User: The target is a C_GCAxxG_C_C family protein from Desulfuribacillus, possibly one domain of it, and the binder is a nanobody of 115 residues.
Target sequence: METVTTAEVAKDKAMEAFKQKSNCCESMIRTSIELLELPIPPEVVNMGRFFQKGVAGSGCVCGALAGGMMILGYVLHDHPRGLEAAKKFEQGFREQNSSTCCRVIHKKQGMLNKITGSGCCSLTGNSAELLFSIIEEYKGE
Starting nanobody: QVQLQESGGGLVQAGGSLRLSCAVSGIISGLANMYWYRQAPGKQRELVAIITVVDRIEYADSAKGRFTISRDNTKNTVYLQMDNLKPEDTAVYYCNARYLRRDYWGQGTQVTVSS

This is the structural model for those sequences.
Amino acid sequence: METVTTAEVAKDKAMEAFKQKSNCCESMIRTSIELLELPIPPEVVNMGRFFQKGVAGSGCVCGALAGGMMILGYVLHDHPRGLEAAKKFEQGFREQNSSTCCRVIHKKQGMLNKITGSGCCSLTGNSAELLFSIIEEYKGE
Amino acid sequence: QVQLQESGGGLVQAGGSLRLSCAVSGIISGLANMYWYRQAPGKQRELVAIITVVDRIEYADSAKGRFTISRDNTKNTVYLQMDNLKPEDTAVYYCNARYLRRDYWGQGTQVTVSS
């Protein structure tokens, strides 16, 4: 691991947070605050509390997408192409998962993944990787 | 490999100005919290200025009103504009990047302010 990208570090960190019982949304927010050492209180992670399995558990929108979108808004708030970055994140998430809805994504998972929870962990990690690759692109301008 | 290189130091008369630069390689400075520190002979290193990933800026009391930190992410460079310099500003100035929870330091650039 001599050349580890920011996105790869974010992927691992988000998966660790998820395994330590943060939901997808909390994992995305926690990873971003901790890895970038954002100047906001750590309890801001709690804003992700009710995005487990979608908004209030409704099955849509996936918390990883929602959490990542909130981080993009914070980090790129004054970027002239910030909306472009947000659209890229949403589109990339949809390409990776076929849907933005947890319920649809969950139905596509195999039985073993559902039993172990590995599909949700992987989704969270992949979403963090995508998020940080986009942040890196737009903050490097 | 992450490297930081300061430049722009030198000898200047009191009341003068200098602009320090910190060129960053191996990381994107827009993803790092960036700091300027200084160390005068026989003294402990002290914080001068901070610019965070979200461009929140803070200054030490000794720098407020005279120094300005900024950065240009397209050049991966951080600046410290120092105005109205005083002999007590004489020190080696160090650039520090806090990136992915690790600290990286430059080698320093000497600033000498003569009376």
Where does the nanobody sit?

Expert: Mostly on target helices, around Thr6, Val9, Glu34 to Leu36, Tyr74, Val75 and Phe132 to Gly140, plus a loop at Glu37 to Pro39. It is a greasy surface edged with charge. In the starting model, binder CDR1 residues Ile28, Leu31 and Asn33 meet the target's last helix and Leu36-Glu37. CDR2 covers Leu38 and Pro39, and CDR3 reaches Thr6, Glu34, Leu35 and Glu37. Binder numbering simply counts along the chain. The structures are computed, and each effect is inferred by comparing a structure prediction model's interface scores, so nothing here is measured.

User: Trial 1 makes three edits to the start: A32S in CDR1, V53F in CDR2 and R101G in CDR3. What happens?

Expert: Ala32 has no steady target contact. Val53 packs against target Leu38 and hydrogen-bonds through its backbone to Lys139, while the Arg101 side chain hydrogen-bonds to the backbone of Glu34. Together the edits are expected to reduce affinity greatly, so the start remains the incumbent. The model no longer places the binder with confidence, so there are no new contacts to read. One likely cost is that glycine has no side chain to replace arginine's hydrogen bond, but the three effects can't be separated.

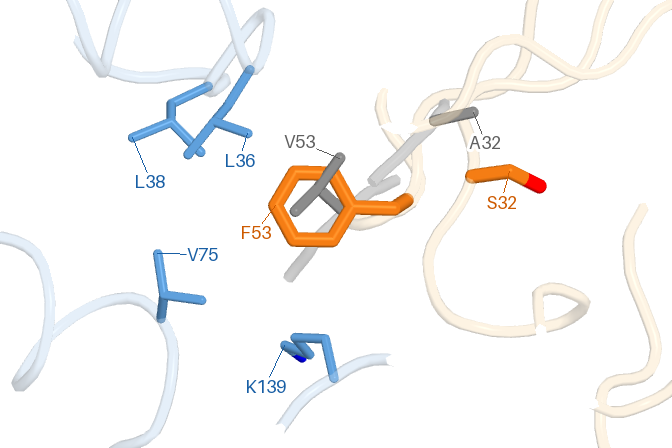
V53F and A32S near target Leu36, Leu38, Val75 and Lys139, with the old side chains gray, the new ones orange and the target's residues blue. Each close-up shows one of several predicted models, with close polar atoms joined by dashes; the description keeps to bonds found in a majority of the models.

User: Trial 2 also starts from the original: N33Y in CDR1, V54A in CDR2 and Y99D in CDR3.

Expert: The Asn33 side chain hydrogen-bonds to the backbone of target Leu36 and Glu37. Val54 packs on Pro39, Tyr74 and Val75, and Tyr99 hydrogen-bonds to Thr6. The set is predicted to be very harmful, and the start stays. Again no trustworthy placement emerges. Alanine offers less greasy surface than valine, which may contribute, though no single edit can be blamed.

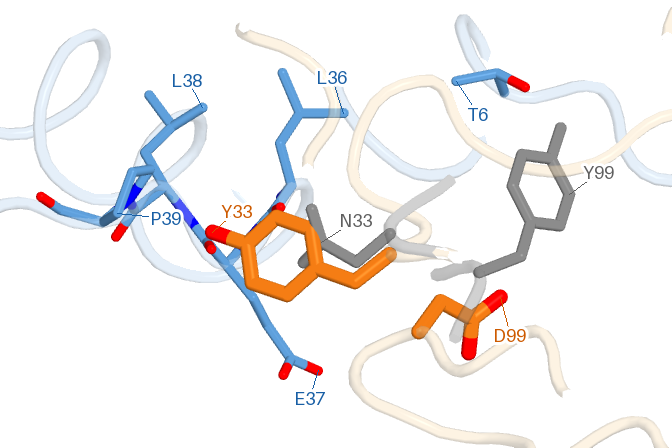
N33Y and Y99D laid onto the earlier design's pose, near target Thr6, Leu36, Glu37, Leu38 and Pro39.

User: Trial 3 pairs I28A in CDR1 with L100M in CDR3.

Expert: Ile28 packs on target Glu136, and Leu100 on Thr6 and Leu35. Predicted affinity rises, and the pair becomes the incumbent. Met100 keeps both of its predecessor's contacts and adds Val9 and Phe132, while Ala28 makes only light contact with the last helix. Methionine's longer, flexible, nonpolar chain probably suits this greasy pocket, but the trial doesn't show how much each edit matters.

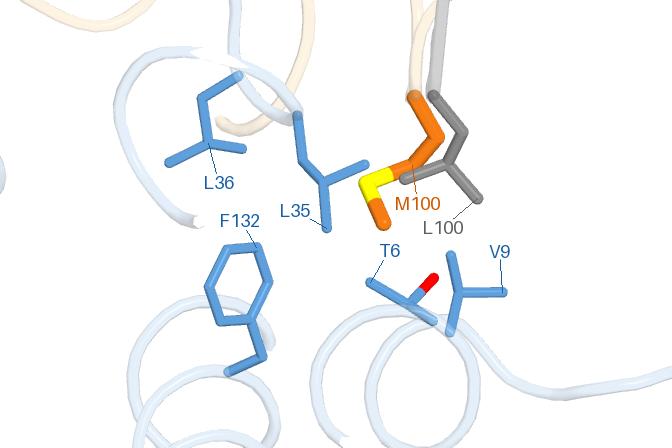
L100M near target Thr6, Val9, Leu35, Leu36 and Phe132.

User: Trial 4 puts a large side chain into CDR1: G30R.

Expert: Gly30 only grazes target Lys139. The edit is predicted to diminish binding, so it is dropped. The binder's placement becomes uncertain, which leaves the new contacts unknown. A plausible reason is repulsion, since arginine and Lys139 are both positively charged.

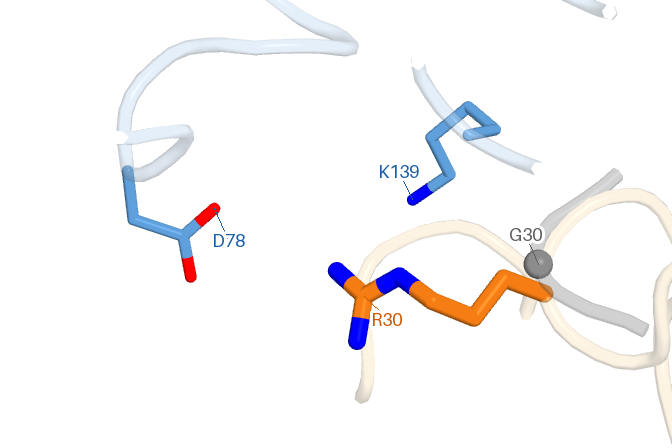
G30R near target Asp78 and Lys139.

User: Trial 5 changes three contact residues of the incumbent: V53L, R98Y and M100V.

Expert: Val53 touches Leu38 and Lys139 as before. Arg98, in CDR3, forms a salt bridge with target Glu37, and Met100 packs on Thr6, Val9, Leu35 and Phe132. The triple edit is expected to be a much weaker binder, and the incumbent holds. The model loses a dependable pose here too. Tyrosine can't replace the salt bridge, which is one likely loss, but the edits aren't tested apart.

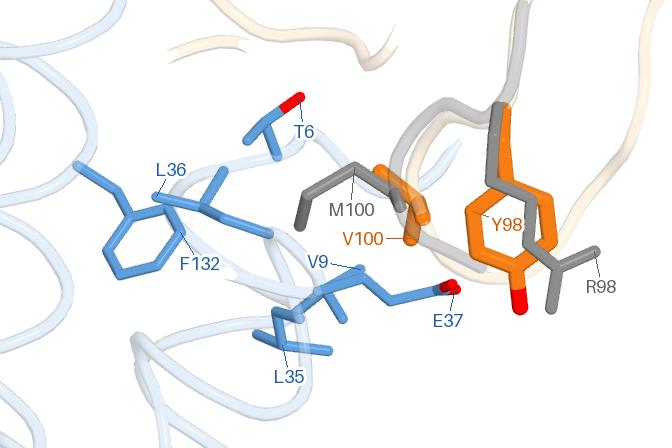
M100V and R98Y laid onto the earlier design's pose, near target Thr6, Val9, Leu35, Leu36, Glu37 and Phe132.

User: Trial 6 returns to CDR1 with N33V, which takes away a polar side chain.

Expert: Asn33 is the residue whose side chain hydrogen-bonds to the backbone of Leu36 and Glu37. Even so, the edit is predicted to boost binding, and Val33 is carried forward. It touches Leu36 and Glu37 only lightly, while binder Val53 gains packing on Leu36. Perhaps a nonpolar side chain is simply more at ease beside Leu36, though the contacts alone don't account for the gain.

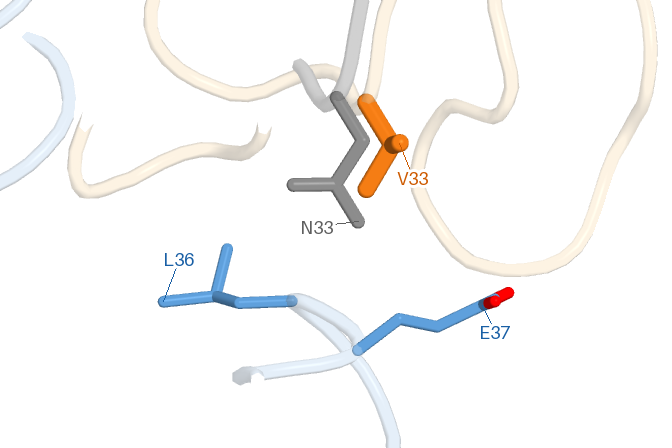
N33V near target Leu36 and Glu37.

User: Trial 7 is I57T, at the edge of CDR2.

Expert: Ile57 has no steady contact with the target. The edit is predicted to be harmless, neither better nor worse, so the incumbent is unchanged. Thr57 doesn't touch the target either. Binder Val54 loses its packing on Val75, apparently at little cost.

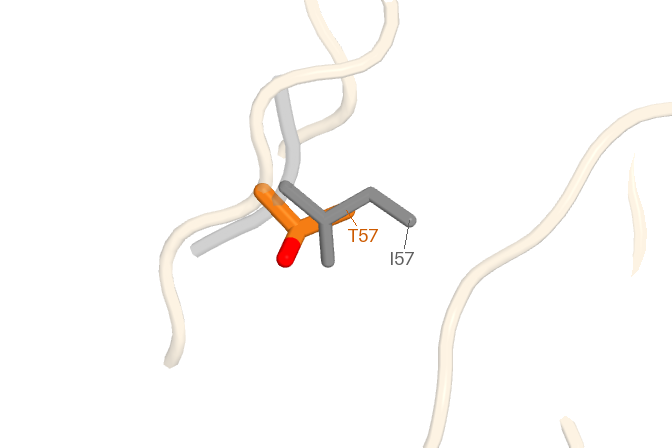
I57T, with no target residue close enough to be drawn.

User: Trial 8 combines L31V in CDR1 with R56W in CDR2.

Expert: Leu31 packs on target Ile135 and Glu136. Arg56 packs on Pro39, and its side chain hydrogen-bonds to that residue's backbone. Predicted affinity falls sharply, and both edits are discarded. No reliable pose remains to explain it. Valine is shorter than leucine and may reach the last helix less well, but tryptophan could equally be the problem.

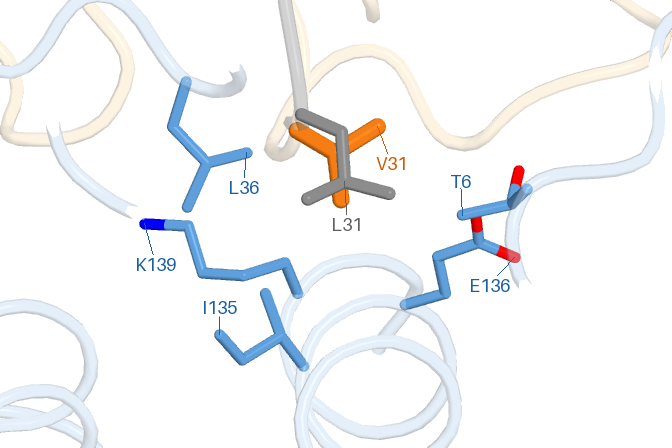
L31V near target Thr6, Leu36, Ile135, Glu136 and Lys139.

User: Trial 9 tries another side chain at the same CDR1 position: L31M.

Expert: The starting point is again leucine on Ile135 and Glu136. This edit is expected to enhance affinity, and Met31 joins the incumbent. It keeps both contacts and adds Thr6, Leu36 and Phe132, although framework residue Asn73 loses a hydrogen bond to the backbone of Lys139. The likely reason is methionine's longer nonpolar chain, which touches more of the greasy surface.

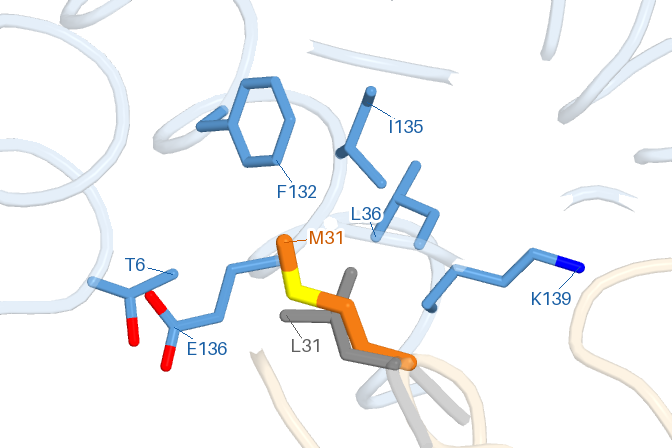
L31M near target Thr6, Leu36, Phe132, Ile135, Glu136 and Lys139.

User: Trial 10 makes three edits, one per loop: A28D, R56F and R101Q.

Expert: Ala28 lightly touches Glu136, Lys139 and Gly140. Arg56 contacts Pro39, and Arg101 now packs on Leu35. The combination is expected to be a weaker binder, and the incumbent stands. Phe56 still packs on Pro39 and Gln101 on Leu35, but Asp28 sits against Glu136. Those two negative charges probably repel, though that needn't be the whole cause.

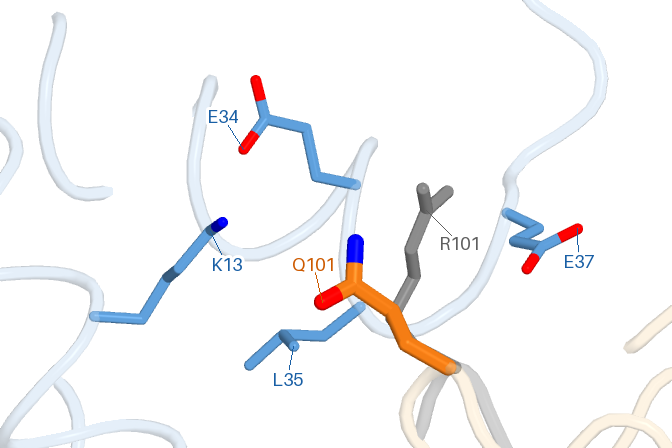
R101Q, from the triple edit, near target Lys13, Glu34, Leu35 and Glu37.

User: Trial 11 tests R101Q alone.

Expert: Arg101 packs on Leu35, with acidic Glu34 and Glu37 on either side of that residue in the sequence. On its own the edit is still predicted to be harmful, so it may account for some of the previous trial's loss. The incumbent keeps its arginine. Gln101 holds the Leu35 contact, so packing doesn't explain the result. Losing a positive charge near acidic residues might.

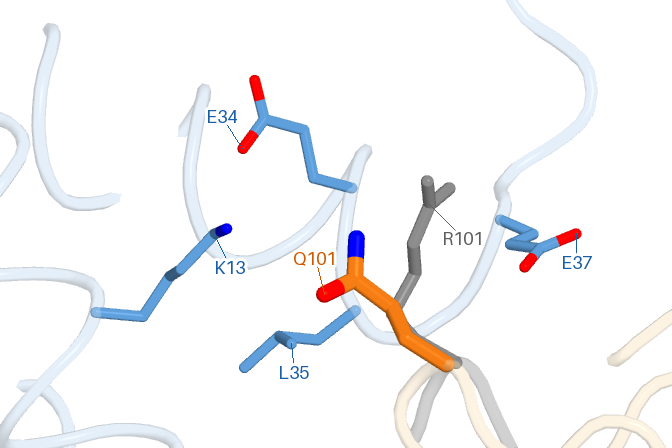
R101Q as a single edit, near target Lys13, Glu34, Leu35 and Glu37.

User: Trial 12 moves one residue along CDR3, with R102K.

Expert: Arg102 makes no steady contact with the target. The swap is predicted to make no real difference, and the incumbent stays. Lys102 doesn't touch the target either, and the positive charge is preserved.

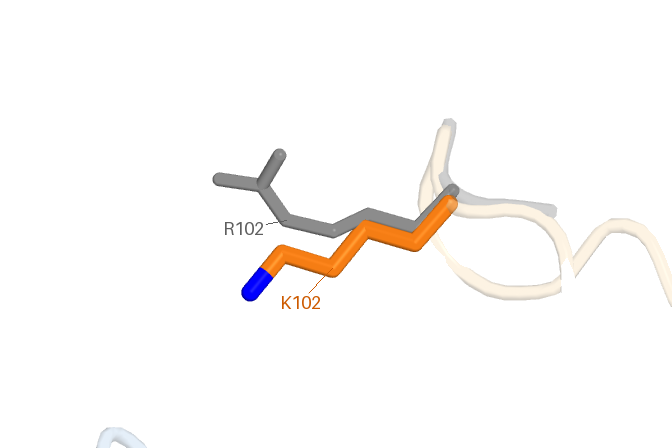
R102K, with no target residue close enough to be drawn.

User: Trial 13 revisits Gly30 with an uncharged side chain: G30Q.

Expert: Gly30 still only brushes Lys139. Predicted affinity holds level, so the edit isn't adopted. Gln30 hydrogen-bonds to the backbone of Glu136 and packs on Lys139 and Gly140, yet elsewhere Met31 loses Leu36, Val53 loses Leu38 and Tyr99 loses its hydrogen bond to Thr6. The gains and losses seem to cancel. Being neutral, glutamine also avoids arginine's likely clash of charge with Lys139.

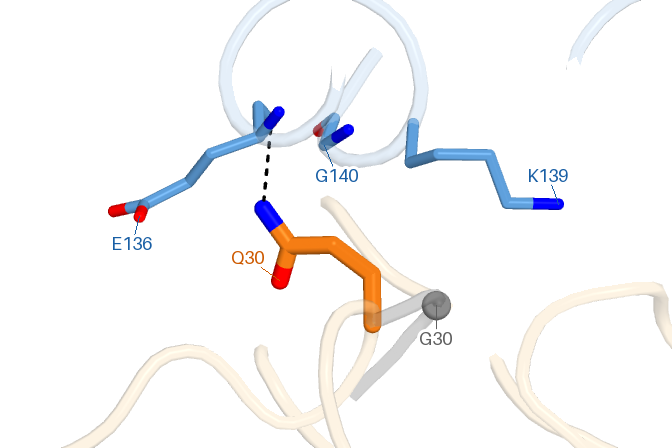
G30Q near target Glu136, Lys139 and Gly140.

User: Trial 14 combines A28T and S29A in CDR1 with T52Y in CDR2.

Expert: Ala28 touches the last helix lightly, Ser29 has no steady contact, and Thr52 just reaches Pro39. Together the edits are predicted to be helpful, and all three are carried forward. Thr28 hydrogen-bonds to Glu136 and packs on Lys139, Tyr52 packs on Pro39, and Ala29 still touches nothing. A polar group beside a charged residue and an aromatic ring against proline are both favorable chemistry, but the trial can't say which edit matters most.

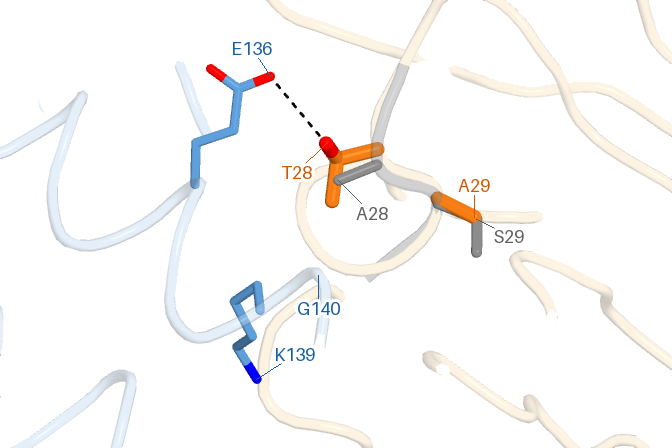
A28T and S29A near target Glu136, Lys139 and Gly140.

User: Trial 15 tries a greasy residue at position 101: R101L.

Expert: Arg101 packs on Leu35, itself a greasy residue. The edit is predicted to diminish binding, and arginine stays. Leu101 also packs on Leu35, so the contacts again don't explain the loss. As with glutamine, the missing positive charge is a reasonable suspect.

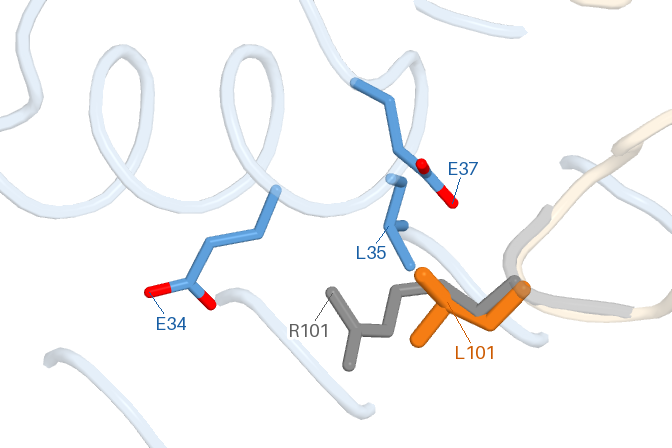
R101L near target Glu34, Leu35 and Glu37.

User: Trial 16 is R56I in CDR2.

Expert: Arg56 packs on Pro39. Replacing it is expected to leave affinity about where it was, so the incumbent is kept. Ile56 packs on Pro39 as well, which probably explains why the swap is tolerated.

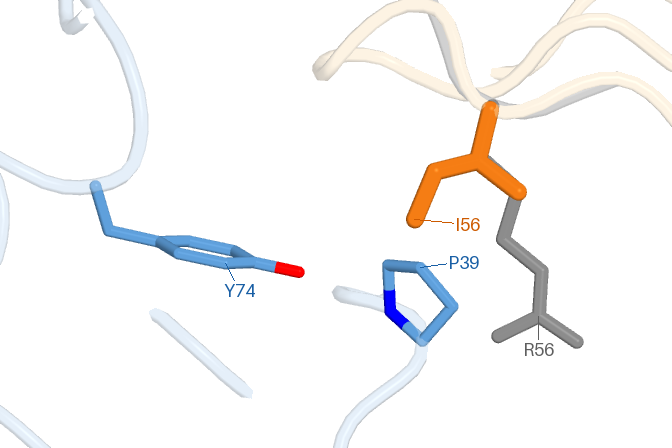
R56I near target Pro39 and Tyr74.

User: Which design is best overall, then?

Expert: The one from trial 14. It differs from the start by I28T, S29A, L31M, N33V, T52Y and L100M, and is predicted to be a much stronger binder than the start. Whether it really binds is unknown.
Best design: QVQLQESGGGLVQAGGSLRLSCAVSGITAGMAVMYWYRQAPGKQRELVAIIYVVDRIEYADSAKGRFTISRDNTKNTVYLQMDNLKPEDTAVYYCNARYMRRDYWGQGTQVTVSS

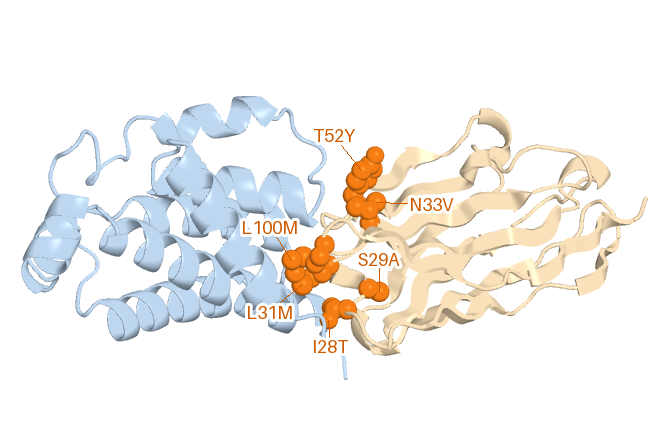
The whole final complex, with the target pale blue, the binder pale orange and the side chains that differ from the start as orange spheres.

User: What does this target want from a binder?

Expert: The predictions favor long, flexible, nonpolar side chains at 31 and 100, where methionine spreads over Thr6, Phe132 and their greasy neighbors. The case is clearer at 31, where L31M was tested alone. At 33 they favor small, nonpolar valine over asparagine.

They also favor keeping arginine at 101, since glutamine and leucine each do worse alone. Arg98 pairs with Glu37 and is best kept, though its loss was tested only alongside other edits. Val53 and Val54 hold contacts in the best design, and every set that changed either one did much worse, again without isolating it.

Near Glu136 and Lys139, charge needs care. Threonine at 28 looks suitable and aspartate doubtful, both judged from combined edits. At 30, arginine is disfavored, while glutamine merely matches glycine. Over Pro39, tyrosine at 52 appears useful, and position 56 accepts arginine or isoleucine, with tryptophan in doubt. Positions 57 and 102, which don't touch the target, offer little to gain from the swaps tried.